# Antibody mutations against 7,8-dihydroneopterin aldolase

A glutamate at the end of a helix, flanked by hydrophobic residues, marks this site on 7,8-dihydroneopterin aldolase from Imperialibacter. The binder is an antibody Fv. Every structure and binding effect here is predicted by computer, not measured.

Target: MQGKIALKGLMFHSFHGVHSFERERGNDFRIDLVFQTDISKAALSDKLADTLDYEEVYQIVAEIMEVPVNLLEHLAYKISEKLFEEYTEVKILDITVAKILPPLEGRCEESSVSLVRHR

Starting Fv: VH: EVQLVESGGVVVQPGGSLRLSCAASGFTFSNYSMSWVRQAPGKGLEWVSLILGQTGLTYYADSVKGRFTISRDNSKNSLYLQMSSLRAEDTALYYCASRFWESIGGGIKAKEVWGKGTTVTVSS VL: DIQMTQSPSSLSASVGDRVTITCQASQVSIFNLNWYQQKPGKAPKLLIYDASSLATGVPSRFSGSGSGTDFTFTISSLQPEDIATYYCQQSYRRLRTFGPGTKVDIK

Backbone model:
Amino acid sequence: MQGKIALKGLMFHSFHGVHSFERERGNDFRIDLVFQTDISKAALSDKLADTLDYEEVYQIVAEIMEVPVNLLEHLAYKISEKLFEEYTEVKILDITVAKILPPLEGRCEESSVSLVRHR
Amino acid sequence: EVQLVESGGVVVQPGGSLRLSCAASGFTFSNYSMSWVRQAPGKGLEWVSLILGQTGLTYYADSVKGRFTISRDNSKNSLYLQMSSLRAEDTALYYCASRFWESIGGGIKAKEVWGKGTTVTVSS
Amino acid sequence: DIQMTQSPSSLSASVGDRVTITCQASQVSIFNLNWYQQKPGKAPKLLIYDASSLATGVPSRFSGSGSGTDFTFTISSLQPEDIATYYCQQSYRRLRTFGPGTKVDIK
Repeated sequence: MQGKIALKGLMFHSFHGVHSFERERGNDFRIDLVFQTDISKAALSDKLADTLDYEEVYQIVAEIMEVPVNLLEHLAYKISEKLFEEYTEVKILDITVAKILPPLEGRCEESSVSLVRHR
Repeated sequence: EVQLVESGGVVVQPGGSLRLSCAASGFTFSNYSMSWVRQAPGKGLEWVSLILGQTGLTYYADSVKGRFTISRDNSKNSLYLQMSSLRAEDTALYYCASRFWESIGGGIKAKEVWGKGTTVTVSS
Repeated sequence: DIQMTQSPSSLSASVGDRVTITCQASQVSIFNLNWYQQKPGKAPKLLIYDASSLATGVPSRFSGSGSGTDFTFTISSLQPEDIATYYCQQSYRRLRTFGPGTKVDIK
């Protein structure tokens, strides 16, 4: 039984970006994750241990967000690579990394990068 | 200059409690992870606890879990380790440390700052 | 739980020699491996992070490599000021573990 497990709207204040003020003051970021995996064991057992541990996923992402990078593409790649290494049962991972209210000369609600990783 | 100064280490009896402090200066304290690492006399390094800067998530070594609590007060630029149910094997020099990131020569590199440590002795 | 080993536990070498220290995890893949130097009576100093990246101000004679469970730390040309104990340290999920250390002396 293939299913989708999602953690959407993970919010961080982090220091990614190419501008010095981004490294000093930071920006708000949103991380959205969708995992495609076999959910049969958890669906049948009703046990927390048989599903993806949301707290562990959050902790992994939080540790990656602490290390500043220049580009949203690189950040999305690093998060996806680590999550694929840690969760071998995941077949497909969708990730979106969004910088909220990015520092552009115009008004912009967010700039984002989305990628899909296949095993 | 970036500095970390530990304090509060004393001699205490087994079963006792003690709070260690680590005062930070020279950087934006709230942005960075902080950790406690201890070293028993003549022994190697042992990681004790970590608090993440951006989220405040806390991590503990199995040997101290349930007995020690890491916390921070950003308004005082201070890190704390609350220790309870102290045992003889908790006798050590306790360091606080922080990792932060610098832009140098177009790249980003890690730098760590460590204090000189504060000594905790658990003895009857 | 992750246990770490280091080899050798101690070594003596001449100035200019290449020194190699290895670090192994016992049970799980290791990510984010660090190497620290500690001189007697001093706090540890970060030399290598993320297996192979040099920390700020660390001389290029220090290097790290490896992946999975096997990691190597190298001093390409040992200097008198490199007398110290060297520790690997890894993180996996919520766990952080130092290796037992390798004491390096000059002959």

Numbering runs sequentially along each chain, without an antibody scheme. Each candidate is compared with the parent sequence, the best design so far.

## 1. What does heavy-chain S33Q + T55N with light-chain S91Y do?

Heavy-chain S33 hydrogen-bonds to target E66 and T55 rests against target F12, while light-chain S91 has no stable partner. The candidate scores far below the parent sequence. No reliable pose emerges, so crowding by the larger side chains is only a guess.

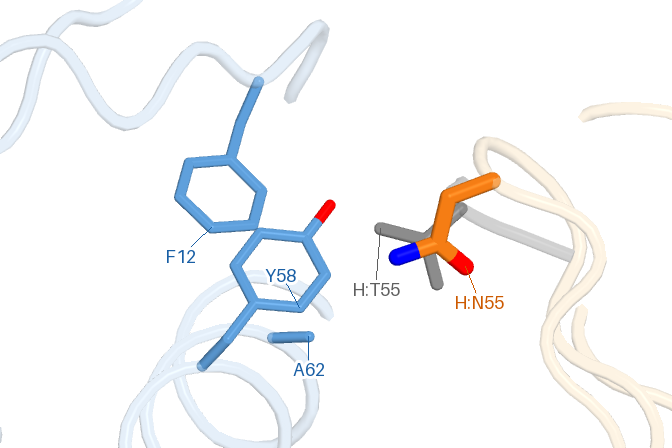
Heavy-chain T55N, laid onto the earlier pose near target F12, Y58 and A62, with the old side chain gray, the new orange and target residues blue. Each close-up shows one of several predicted models, with close polar atoms joined by dashes; the text follows the consensus of the predictions, so the two can differ.

## 2. How does heavy-chain L52G + S103Y with light-chain R93H fare?

Heavy-chain L52 lies against target A62 and E66, S103 grazes target R23, and light-chain R93 forms a salt bridge with target E86. Together the mutations are expected to hurt badly. Placement becomes uncertain, perhaps because both the leucine's packing and the arginine's charge are gone.

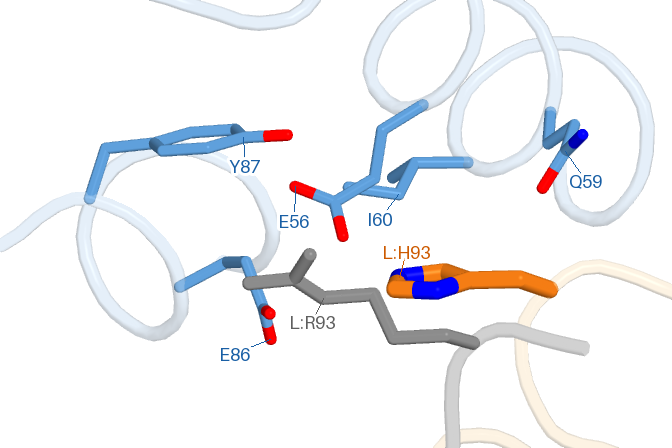
Light-chain R93H near target E56, E86 and Y87.

## 3. What follows from heavy-chain N31D + L57F + Y59F?

In CDR-H1, N31 touches target F15. In CDR-H2, L57 meets target Y58 and Q59, and Y59 contacts target Q59 and hydrogen-bonds to target E63. This candidate underperforms severely in silico. With no trustworthy pose, the cause is unclear, though added negative charge may suit this glutamate-rich surface poorly.

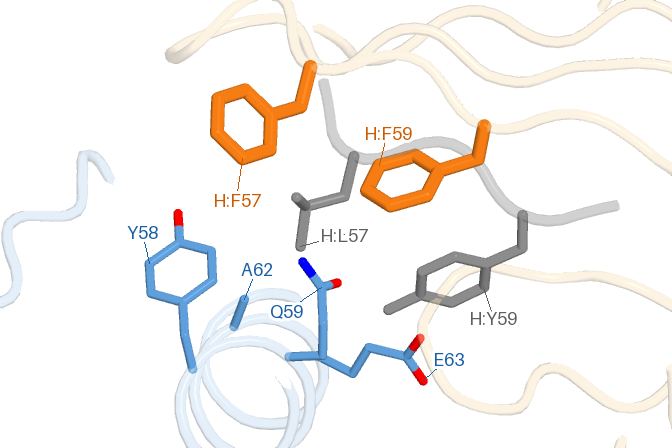
Heavy-chain L57F + Y59F near target Y58, Q59 and E63.

## 4. What about heavy-chain N31R + K109Y with light-chain Y92H?

Heavy-chain N31 leans on target F15, K109 makes no lasting contact, and light-chain Y92 brushes target E86. The candidate scores above the parent sequence and replaces it, carrying all three mutations forward.

Heavy-chain R31 keeps F15 and hydrogen-bonds to the backbone of target R23, while Y109 stays unengaged. Light-chain H92 hydrogen-bonds to E86. Arginine's reach and histidine's polar ring plausibly help, but their contributions cannot be separated.

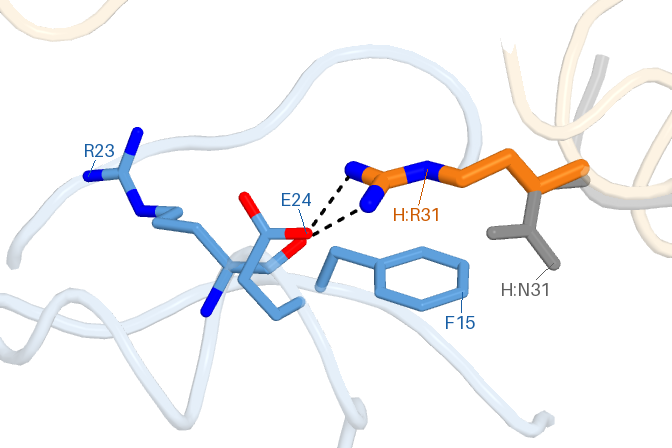
Heavy-chain N31R near target F15, R23 and E24.

## 5. What does heavy-chain R31E + Q54D with light-chain I30R change?

Heavy-chain R31 contacts target F15 and R23. Its CDR-H2 neighbor Q54 packs against target S14, F15 and E66, hydrogen-bonding to S14 and, through its backbone, to E66. Light-chain I30 skims target E85. The result scores far below the parent sequence. No dependable pose is found, possibly because target E24 and E66 repel the new carboxylates.

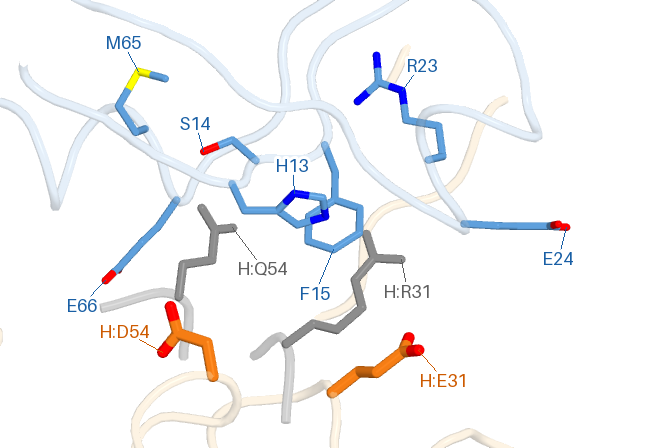
Heavy-chain Q54D + R31E near target F15, R23, E24 and E66.

## 6. How does heavy-chain T55S with light-chain S91I + R93K compare?

Heavy-chain T55 touches target F12, light-chain S91 is unengaged, and light-chain R93 now pairs with both target E56 and E86. The combination is expected to hurt.

Heavy-chain S55 loses F12, and light-chain I91 finds no partner. Light-chain K93 touches E86 without either salt bridge, suggesting that charge alone cannot replace arginine's broad guanidinium group. Hydrogen bonds from heavy-chain Q54 to target S14 and from Y59 to target E63 also disappear.

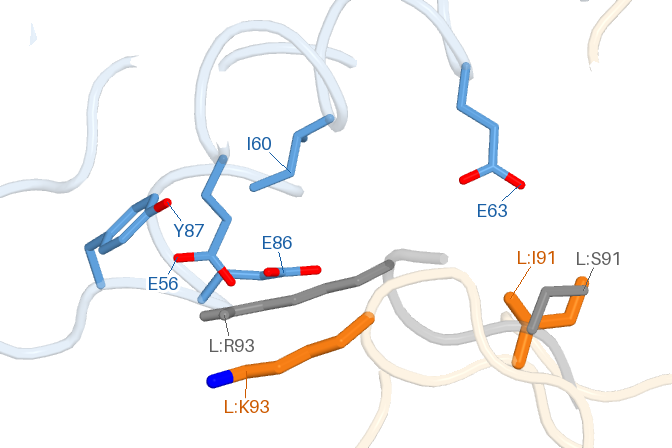
Light-chain R93K + S91I near target E56, E63 and E86.

## 7. What comes of heavy-chain Q54N + I108M with light-chain R93H?

Heavy-chain Q54 spans target S14, F15 and E66, and I108 covers target R23, P68 and V69. Light-chain R93 bridges target E56 and E86. In silico, this candidate underperforms the parent sequence.

The shorter heavy-chain N54 hydrogen-bonds to target E66 and the A62 backbone but leaves S14 and F15, while M108 loses V69. Light-chain H93 hydrogen-bonds to E56 without salt bridges. The new bonds apparently fail to repay these losses.

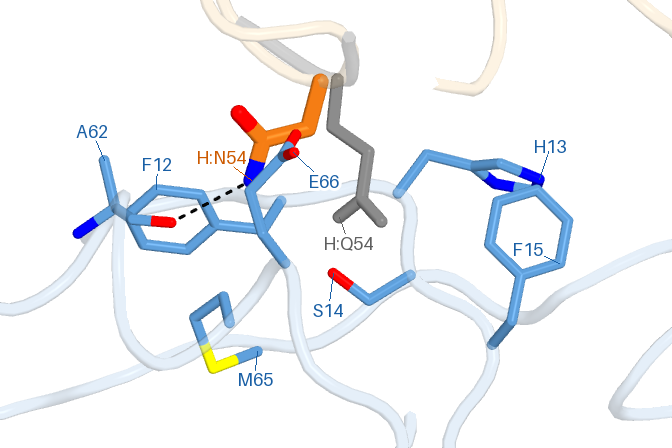
Heavy-chain Q54N near target S14, F15, A62 and E66.

## 8. What happens with light-chain S91T + R93G + R96V?

In CDR-L3, S91 has no regular contact, R93 pairs with target E56 and E86, and R96 with target E63. The candidate scores below the parent sequence. Light-chain T91 and V96 make no stable contact, and G93 only grazes the target. Losing charge pairing with these helical glutamates is the likely cost.

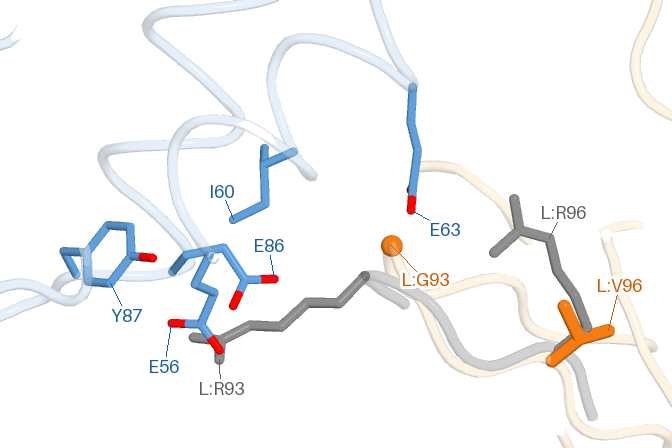
Light-chain R93G + R96V near target E56, E63 and E86.

## 9. Where does heavy-chain G53A + G106A with light-chain I30T land?

The backbones of heavy-chain G53 and G106 hydrogen-bond to target E66 and N70, respectively, and light-chain I30 skims target E85. The candidate scores about level with the parent sequence, which is retained.

Both alanines keep the backbone bonds, so there seems to be room for their methyl groups. Light-chain T30 gains a backbone hydrogen bond to E85, while heavy-chain Q54 loses its bond to target S14.

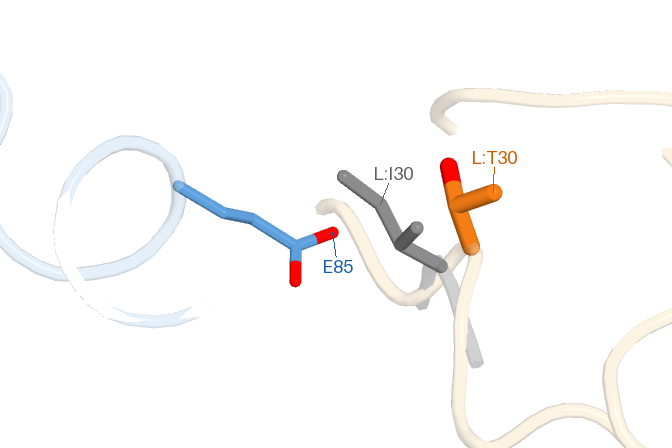
Light-chain I30T near target E85.

## 10. What does heavy-chain L52F + L57M with light-chain R93I do?

Heavy-chain L52 sits against target A62, E63 and E66, and L57 against target Y58 and Q59. Light-chain R93 pairs with target E56 and E86. These mutations are expected to hurt.

Heavy-chain M57 keeps its partners, but F52 trades A62 and E66 for Q59. Hydrogen bonds from heavy-chain Q54 to E66 and from Y59 to E63 vanish. Light-chain I93 packs without pairing charges, and a new salt bridge from light-chain R94 to target D53 seemingly cannot compensate.

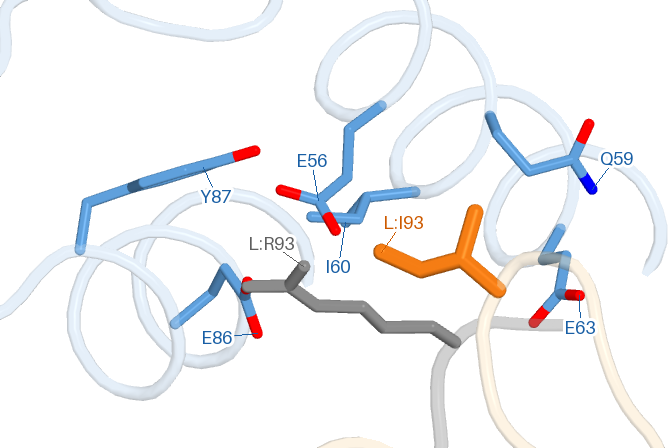
Light-chain R93I near target E56, Q59, I60 and E86.

## 11. How does heavy-chain G53A + Q54L + S103Y fare?

G53 and Q54 make backbone hydrogen bonds to target E66. Q54 also contacts target F15 and hydrogen-bonds to target S14, while S103 in CDR-H3 grazes target R23. This candidate outperforms the parent sequence in silico and takes its place, with all three mutations.

The backbone bonds persist, and heavy-chain L54 keeps the packing without the S14 bond. Heavy-chain Y103 lies against target R23 and P68, while I108 releases R23. Added nonpolar contact probably helps, although no mutation is tested alone.

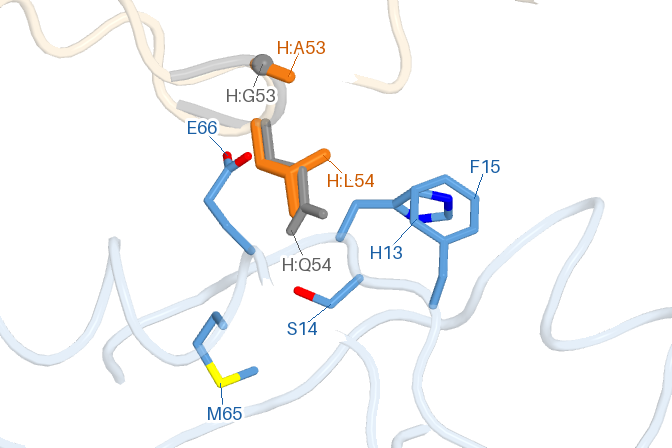
Heavy-chain Q54L + G53A near target S14, F15 and E66.

## 12. What about heavy-chain L54Y + Y103S with light-chain I30V?

Heavy-chain L54 fits against target S14, F15 and E66, and Y103 against target R23 and P68. Light-chain I30 now lacks a stable contact. The candidate scores far below the parent sequence.

The Fv shifts. Heavy-chain Y54 meets target H13 and F15, S103 hydrogen-bonds to R23, and light-chain V30 makes a backbone bond to target K82. Heavy-chain S33, L52 and Y54 all lose E66, suggesting that tyrosine may be too bulky here.

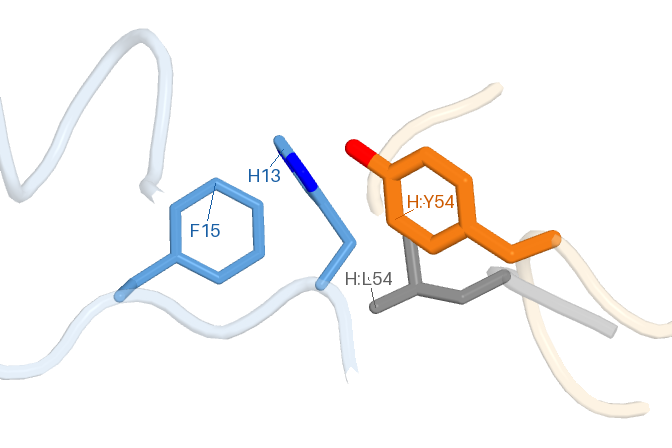
Heavy-chain L54Y near target H13 and F15, with the old binder laid onto the new pose.

## 13. What follows from heavy-chain A53G + L54G + Y103T?

A53 and L54 hold target E66 through their backbones, L54 also touches target S14 and F15, and Y103 covers target R23 and P68. The combination is expected to hurt greatly.

The pose moves, leaving neither glycine in stable contact, and heavy-chain T103 hydrogen-bonds to R23 but loses P68. Since earlier parent sequences carry heavy-chain G53, the missing leucine and tyrosine are the likelier causes.

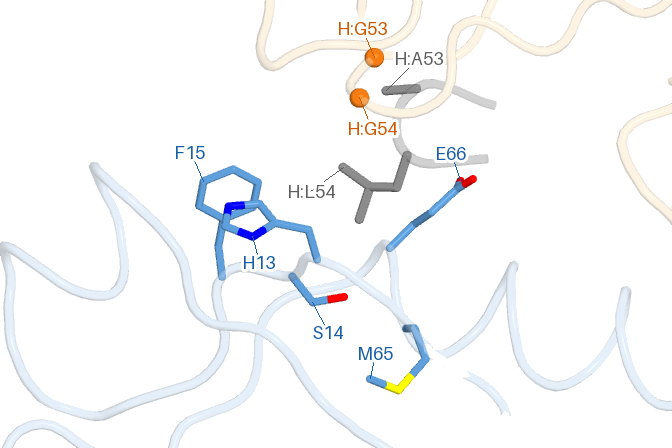
Heavy-chain L54G + A53G near target S14, F15 and E66.

## 14. What does heavy-chain L52F + Y59F + Y103F change?

L52 contacts target A62, E63 and E66, Y59 hydrogen-bonds to target E63, and Y103 rests on target R23 and P68. In silico the result is about even, and the parent sequence stays.

Heavy-chain F52 and F103 keep their partners, while F59 exchanges E63 for target Q59. Both tyrosine hydroxyls appear dispensable in this combination.

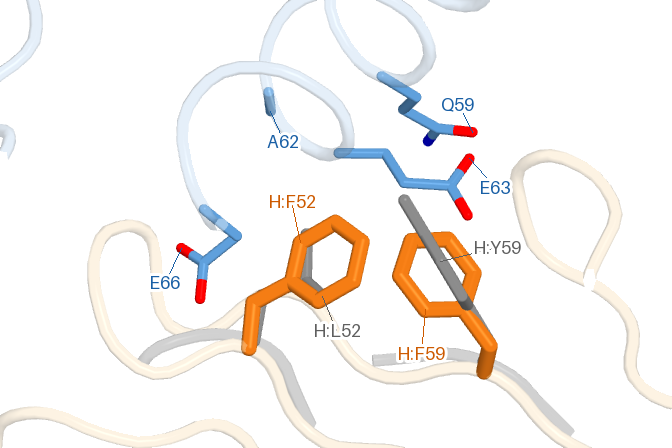
Heavy-chain L52F + Y59F near target Q59, A62, E63 and E66.

## Which design leads overall?

Candidate 11 scores far above the starting Fv, with moderate confidence in its predicted interface. It carries heavy-chain N31R + G53A + Q54L + S103Y + K109Y and light-chain Y92H.

Final Fv: VH: EVQLVESGGVVVQPGGSLRLSCAASGFTFSRYSMSWVRQAPGKGLEWVSLILALTGLTYYADSVKGRFTISRDNSKNSLYLQMSSLRAEDTALYYCASRFWEYIGGGIYAKEVWGKGTTVTVSS VL: DIQMTQSPSSLSASVGDRVTITCQASQVSIFNLNWYQQKPGKAPKLLIYDASSLATGVPSRFSGSGSGTDFTFTISSLQPEDIATYYCQQSHRRLRTFGPGTKVDIK

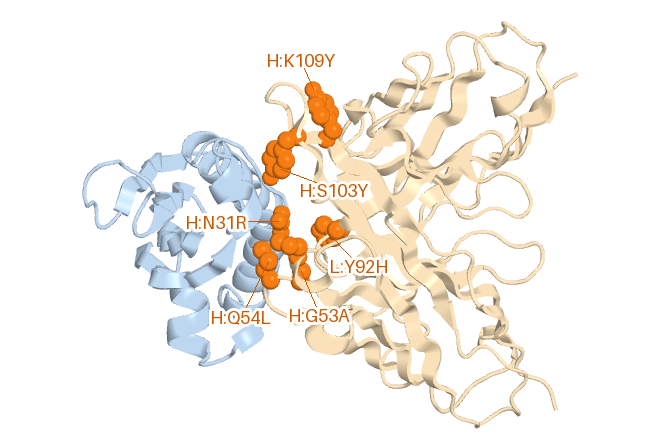
The final complex, with the target pale blue, the binder pale orange and side chains that differ from the start as orange spheres.

## What does this target want from a binder?

The predictions favor surrounding target E66 with heavy-chain S33 and the backbone of heavy-chain positions 53 and 54. On that chain, they favor a medium-sized side chain such as leucine at 54, arginine at 31 beside target F15, leucine or phenylalanine at 52, and an aromatic ring at 103 against target R23 and P68. Heavy-chain W101 and I108 cover the same target loop around P68.

On the light chain, they favor arginines at 93 and 96 facing target E56, E86 and E63, with histidine at 92.

They disfavor acidic residues at heavy-chain 31, replacing light-chain R93, and glycine, aspartate, asparagine or tyrosine at heavy-chain 54. Because the mutations come in groups, each single-position preference remains an inference.